Client: What is the target, and where does the binder sit?

Consultant: It is a ketopantoate reductase C-terminal domain-containing protein from an unclassified Streptomyces, possibly just one domain of it. The modelled site combines helical surface with loops.

Client: The target sequence is: MWHKWVFIATTTTITCIAQGTIGDVAAVSGGKGFADAVLAEAAAVSGAAGHPLPDAAYVALQATVTQEGSPFAPSMYRDVLDVRPTEVEHVLASLARAAKRLDLSAPLLNAAVVRLRVHNQRVANASRPG

The starting nanobody, numbered sequentially, is: QVQLVESGGGPVEAGGSLRLSCAASGRSLGQYTFAWFRQAPGKEREFLSVLRPGSSSASIADSVKGRFTMSRDPAKITVYLQMNGLKPEDTAVYYCAAGKPYEESALYRPEEYDDWGQGTQVTVSS

In silico complex, binder last:
């Protein structure tokens, strides 16, 4: 279901860029606005790909990703915390590639992809013999 | 930047219907929030409806809920405002606006929208 992809991409982008839970981000000045912008970016890609969200689904996602006090930390963010490789290519990079094909600007998604690729590089380098 | 041109206004009798069109042009139209506002003489612009980026359906202001609906064509280059059960108090210039006010509270504020059409007059007679 496409709104599940939007949710995962949005929460992963928020938490991995900001280095905090959904609630941590929602509690700081500008944090909710950042979360709103990430959601708008991901939703626009989904819509342009032929899978627009009903307004009720958008509003529900928005409430979830701006919820103060939420301890939510998606699995990819937990992988970062545990110094493990992330599935950035499957989860985020595919959506960012879709944005490019659809001539959409996705700077926040792209930033998260770069951040997580750098993380994966560092994990890979730290595990090499020698 | 989005260029917007409204059409479809005009005189209509109370109880009648009109469908307003807003032709949009520009790059990356799917990433814009589109909204309808109206302005009656001597009044401030009033929020009517908004369509979020990537949404298939719009949010409608309580004052016109049940009578007005907003939609977008499949190519996302034209947005519409369907107005049913029109009343004399609906007489106003109707504006289409585009911008990036993604925060819920910002959606309703005219100053959050960067691009506006010229407006189309709707006049409802009794």
């Amino acid at each position: 279901m496409w709104h599940k992809w939007v949710f995962i991409a949005t929460t992963t982008t928020i938490t991995c860029i900001a280095q905090g839970t959904i609630g941590d981000v929602a509690a700081v000045s500008g944090g909710k606005g950042f979360a709103d912008a990430v959601l708008a970016e991901a939703a626009a890609v989904s819509g342009a790909a032929g899978h627009p969200l009903p307004d009720a689904a958008y509003v529900a996602l928005q409430a979830t990703v701006t919820q103060e006090g939420s301890p939510f930390a998606p699995s990819m963010y937990r992988d970062v915390l545990d110094v493990r490789p992330t599935e950035v290519e499957h989860v985020l990079a595919s959506l960012a590639r879709a944005a490019k094909r659809l001539d959409l600007s996705a700077p926040l998604l792209n930033a998260a992809v770069v951040r997580l690729r750098v993380h994966n590089q560092r994990v890979a380098n730290a595990s090499r013999p020698g | 930047q989005v260029q917007l041109v409204e059409s479809g206004g005009g005189p209509v009798e109370a109880g009648g219907s009109l469908r307003l069109s807003c032709a949009a042009s520009g790059r990356s139209l799917g990433q814009y929030t589109f909204a309808w506002f109206r302005q009656a003489p001597g009044k401030e612009r009033e929020f009517l409806s908004v369509l979020r980026p990537g949404s298939s359906s719009a949010s409608i202001a309580d004052s016109v809920k049940g009578r007005f609906t907003m939609s977008r064509d499949p190519a996302k280059i034209t947005v519409y405002l369907q107005m049913n059960g029109l009343k004399p108090e609906d007489t106003a210039v109707y504006y289409c606006a585009a911008g990036k006010p993604y925060e819920e509270s910002a959606l309703y504020r005219p100053e959050e929208y960067d691009d506006w059409g010229q407006g189309t007059q709707v006049t409802v007679s009794s």

Consultant: All structures and binding effects here are computational predictions, not measurements. The binder's CDR2 lies along target Pro52 to Tyr58, CDR1 meets target Asp103 to Ser105, and CDR3 reaches the helix bearing target Asp36 to Ala40. Each trial mutates the running best and is compared with it.

Client: With p.Gly54Arg in CDR2, does the binder become less sticky toward the target?

Consultant: Yes, far less sticky, by prediction. Binder Gly54 makes a backbone-to-backbone hydrogen bond with target Leu53, whereas the variant has no reliable placement. A long, charged side chain may not fit where the chains approach so closely.

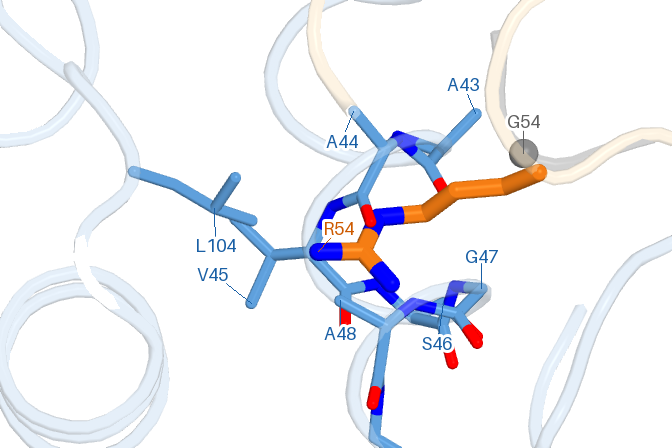
p.Gly54Arg overlaid on the earlier pose near target Ala44 and Gly47, with the old side chain gray, the new one orange and target residues blue. Here and below, any dashes link polar atoms that lie close in one sampled model; a bond that most other predictions lack is treated as absent in the text.

Client: True or false: p.Ser55Leu, next door, would outperform the running best.

Consultant: False, it is predicted to underperform badly. Binder Ser55 hydrogen-bonds to the backbone of target Leu53 and Asp55. Leucine adds bulk and lacks a hydroxyl, and no convincing complex emerges.

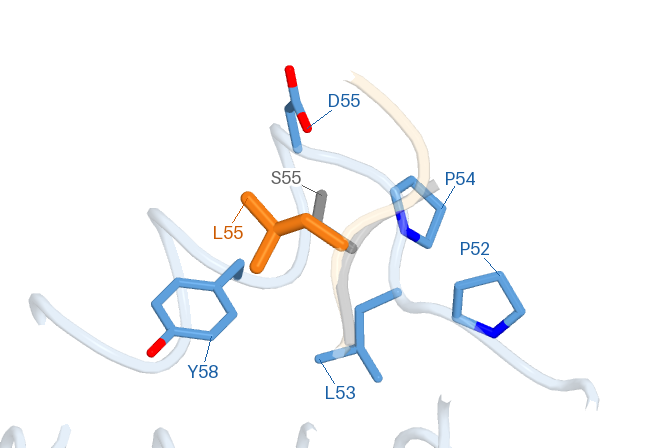
p.Ser55Leu beside target Leu53, Asp55 and Tyr58.

Client: True or false: p.Ala58Asn in CDR2 would cost some binding.

Consultant: True, the predicted loss is large. Binder Ala58 only grazes target Asp55, and the variant's position is uncertain. So faint a contact doesn't explain the result.

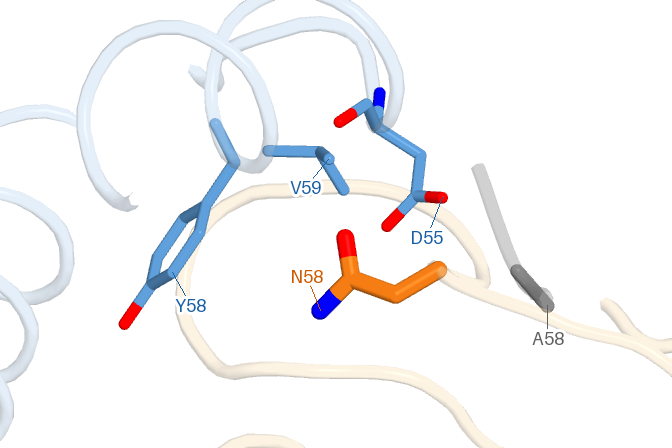
p.Ala58Asn overlaid on the earlier pose near target Asp55, Tyr58 and Val59.

Client: Is p.Tyr102Asn in CDR3 tolerated without loss of affinity?

Consultant: No, computed affinity falls sharply. Binder Tyr102 rests against target Asp36, Ala37 and Ala40, and its backbone hydrogen-bonds to target Gln62. With asparagine, no dependable pose appears. A small amide probably cannot cover the helix as a ring does.

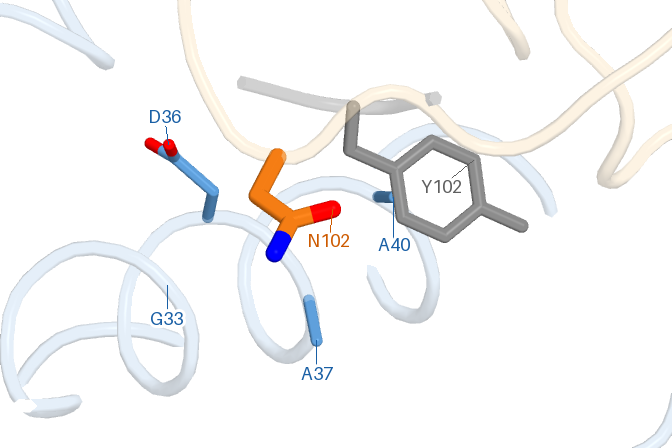
p.Tyr102Asn near target Asp36, Ala37 and Ala40.

Client: Explain whether p.Ser28Gln in CDR1 gains or loses affinity.

Consultant: It gains a great deal of predicted affinity and becomes the running best. Binder Ser28 hydrogen-bonds to the backbone of target Asp103, while glutamine lies against target Asp103 and Leu104. Its longer side chain plausibly covers more of this loop while keeping a polar tip.

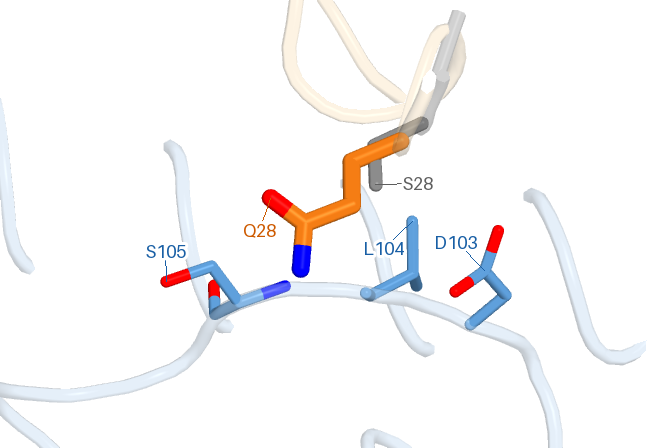
p.Ser28Gln beside target Asp103, Leu104 and Ser105.

Client: Does p.Ser55Glu help or hurt?

Consultant: It hurts heavily in the model. In the running best, binder Ser55 hydrogen-bonds to the backbone of target Leu53; the variant finds no credible docking. Glutamate is longer and may bring negative charge too near target Asp55.

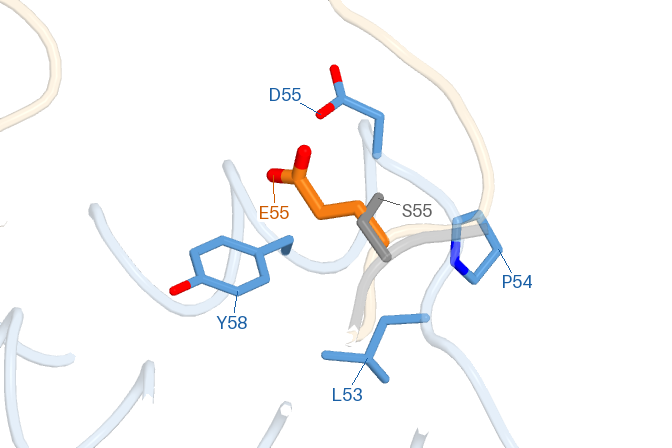
p.Ser55Glu overlaid on the earlier pose near target Leu53, Asp55 and Tyr58.

Client: Does p.Gln28Asn make the binder less sticky?

Consultant: Yes, it is expected to be much less sticky. Binder Gln28 nestles against target Asp103 and Leu104, but with asparagine the binder cannot be placed reliably. The amide survives and only a methylene is removed, which suggests that reach and shape matter here.

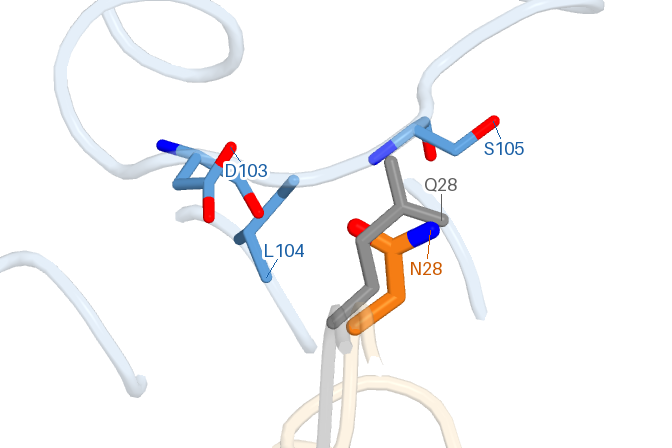
p.Gln28Asn near target Asp103, Leu104 and Ser105.

Client: True or false: p.Tyr102Glu would beat the running best.

Consultant: False, it is predicted to underperform. Tyrosine's contacts with target Asp36, Ala37, Ala40 and Gln62 give way to a faint touch on target Gly33. Binder Glu104 gains a backbone hydrogen bond to target Asp36 and contact with target Gln62, while binder Gln28 loses contact with target Asp103. The rearrangement apparently cannot make up for the missing ring.

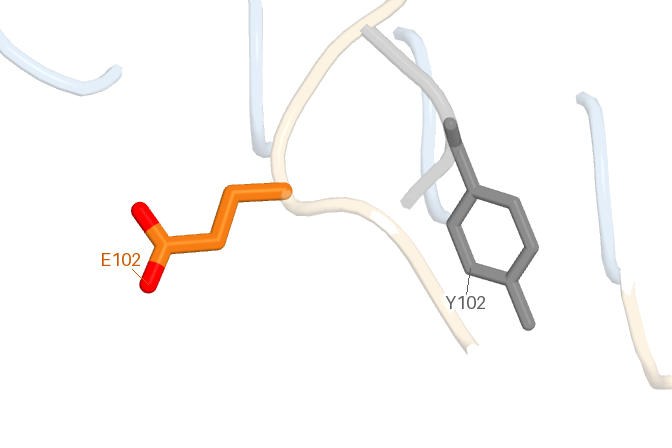
p.Tyr102Glu with the old binder overlaid on the new pose, and no target residue close enough to draw.

Client: True or false: p.Gly54Lys would give up some binding.

Consultant: True, much of the modelled binding is lost. Glycine's backbone bond to target Leu53 has no trustworthy counterpart, since the variant's pose is unresolved. Lysine, like arginine, may simply need too much room.

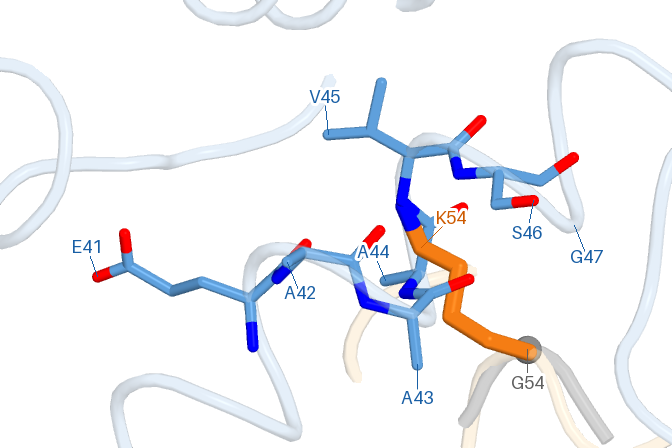
p.Gly54Lys overlaid on the earlier pose near target Ala43, Ala44 and Gly47.

Client: Is affinity preserved with p.Gly54Phe?

Consultant: No, predicted affinity drops steeply. The pose that pairs binder Gly54 with target Leu53 is no longer well supported. Phenylalanine is uncharged, so crowding or backbone geometry explains this position better than charge does.

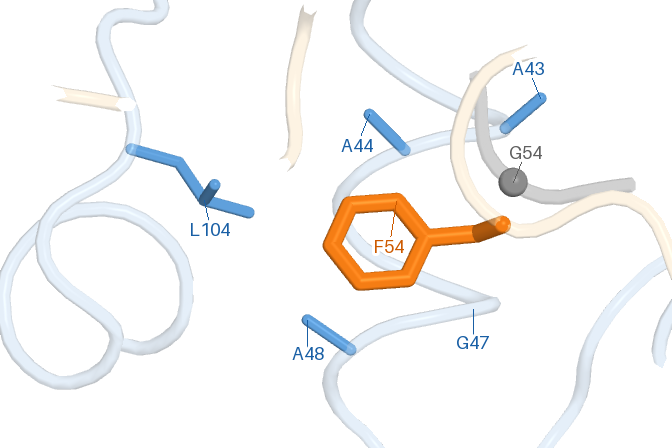
p.Gly54Phe near target Ala43, Ala44, Gly47 and Leu104.

Client: Does p.Tyr102Met gain or lose affinity against the running best?

Consultant: It loses a great deal of computed affinity. Methionine merely brushes target Gly33, Asp36 and Ala37, without tyrosine's contact with target Ala40 or the backbone bond to target Gln62. Hydrophobicity alone seems insufficient; the broad, flat ring is likely what suits this helix.

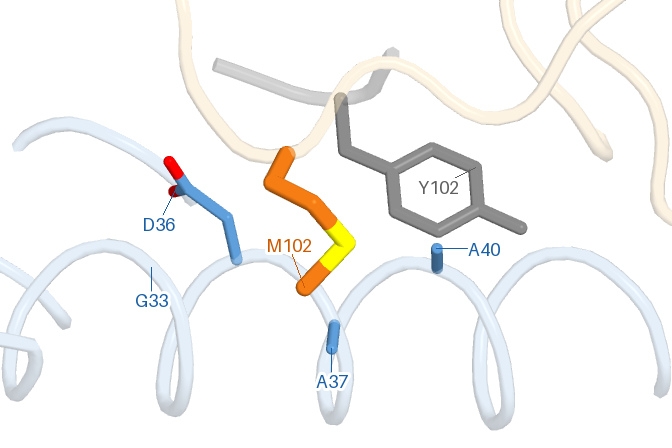
p.Tyr102Met near target Gly33, Asp36, Ala37 and Ala40.

Client: Does p.Ser57His in CDR2 help or hurt?

Consultant: It is predicted to hurt greatly. Binder Ser57 hydrogen-bonds to the backbone of target Asp55, and the variant settles into no clear pose. Histidine can also form hydrogen bonds, but its ring may be too bulky or wrongly angled.

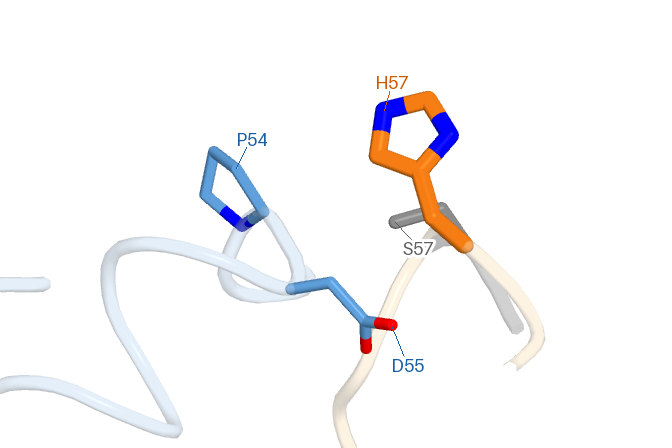
p.Ser57His beside target Pro54 and Asp55.

Client: With p.Ser55Ile, does the binder become less sticky?

Consultant: Yes, less sticky in the prediction. Isoleucine trades serine's bond to target Leu53 for contact with target Asp55 and Tyr58. Binder Gln28 gains a backbone hydrogen bond to target Asp103, and binder Pro53 meets target Ala44. Around target Asp55, however, binder Arg52 loses its salt bridge, binder Ser59 loses its hydrogen bond, and binder Ser57 switches from the backbone to the side chain. That disruption probably outweighs the added packing.

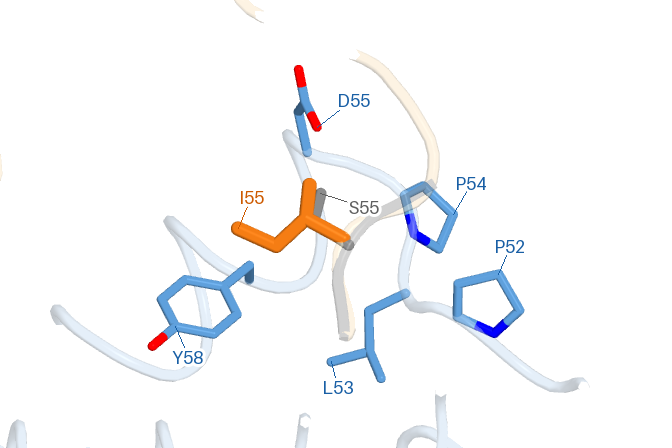
p.Ser55Ile beside target Leu53, Asp55 and Tyr58.

Client: True or false: p.Pro53Trp in CDR2 would outperform the running best.

Consultant: False, it is expected to fall far short. Binder Pro53 skims target Ala40, Ala43, Ala44 and Tyr58, while tryptophan leaves the docking uncertain. Light contact need not mean spare room, and proline's rigidity may help shape the loop.

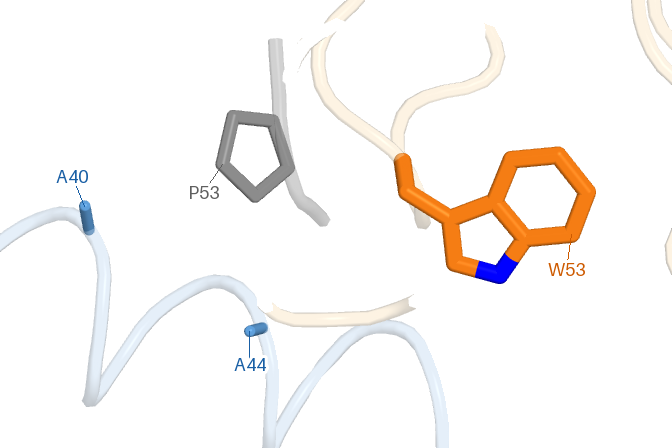
p.Pro53Trp overlaid on the earlier pose near target Ala40 and Ala44.

Client: True or false: p.Ser57Asn would cost the binder some binding.

Consultant: False, it brings a large predicted gain and is carried forward alongside Gln28. Asparagine keeps the hydrogen bond to the backbone of target Asp55 and also fits against that residue, although binder Ser55 loses its bond to target Leu53. A compact amide seems to add contact without the awkwardness of histidine's ring.

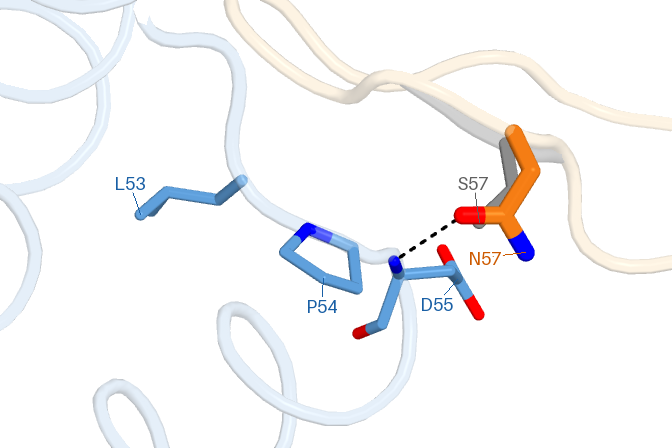
p.Ser57Asn beside target Leu53, Pro54 and Asp55.

Client: Is p.Gly54Ser tolerated without loss of affinity?

Consultant: No, the computed loss is large. Even serine leaves no dependable pose to preserve the backbone bond with target Leu53. The position may have no room for any side chain, or may need backbone angles that glycine adopts most easily.

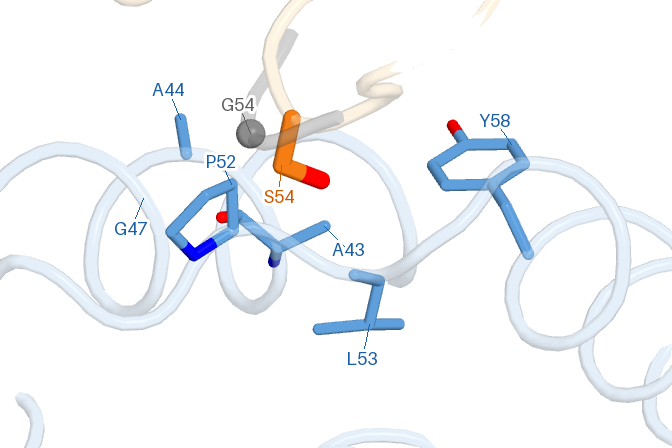
p.Gly54Ser near target Ala44, Gly47 and Leu53.

Client: Explain whether p.Ser55Thr gains or loses affinity.

Consultant: It gains predicted affinity and becomes the running best. With Asn57 present, binder Ser55 only lightly touches target Pro52, Leu53, Asp55 and Tyr58, whereas threonine sits against target Tyr58. An extra methyl plausibly adds contact while staying smaller than leucine, isoleucine or glutamate. Those were tried with Ser57, so the comparison is imperfect.

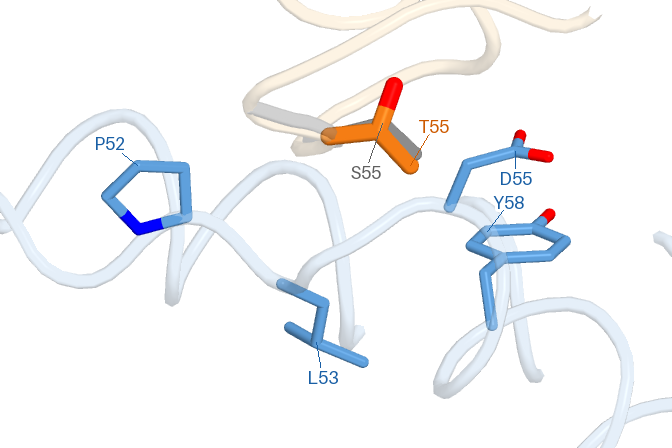
p.Ser55Thr beside target Pro52, Leu53, Asp55 and Tyr58.

Client: Does p.Pro53Phe help or hurt?

Consultant: It hurts severely, by prediction. Phenylalanine leans on target Ala40, which proline only skims, but binder Gln28 loses the backbone hydrogen bond it makes to target Asp103 in the running best. As with tryptophan, a bulky ring may disturb how the binder sits.

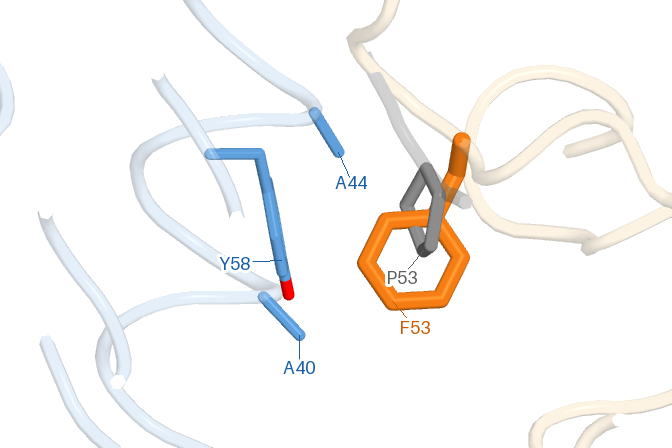
p.Pro53Phe near target Ala40, Ala44 and Tyr58.

Client: Which design comes out best overall?

Consultant: The one carrying p.Ser28Gln + p.Ser55Thr + p.Ser57Asn. It is predicted to bind far better than the start, with a confidently modelled interface. Its sequence is: QVQLVESGGGPVEAGGSLRLSCAASGRQLGQYTFAWFRQAPGKEREFLSVLRPGTSNASIADSVKGRFTMSRDPAKITVYLQMNGLKPEDTAVYYCAAGKPYEESALYRPEEYDDWGQGTQVTVSS

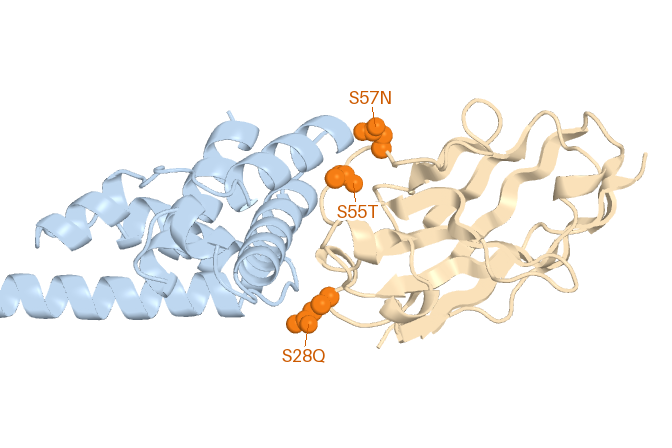
The whole final complex, with the target pale blue, the binder pale orange and side chains differing from the start as orange spheres.

Client: What does this target want from a binder?

Consultant: The predictions favor a close, mostly polar CDR2 fit. Binder Gly54 and Ser56 pair with the backbone of target Leu53. Target Asp55 takes a salt bridge from binder Arg52 and hydrogen bonds from binder Ser59 and the compact amide of Asn57. Binder Thr55 supplies a small branched side chain against target Tyr58.

In CDR1, they favor glutamine's reach at binder position 28, along target Asp103 to Ser105. Binder Arg27 forms a salt bridge with target Asp103, and binder Gln31 hydrogen-bonds to target Ser105, though neither is tested by mutation. In CDR3, they favor tyrosine's ring at 102, over target Asp36, Ala37 and Ala40.

On the binder, they argue against replacing Gly54, large aromatics at 53, side chains bigger than threonine at 55, histidine at 57, asparagine at 28 or 58, and giving up the ring at 102. Added contact is favored where it is modest and preserves the polar network around target Asp55.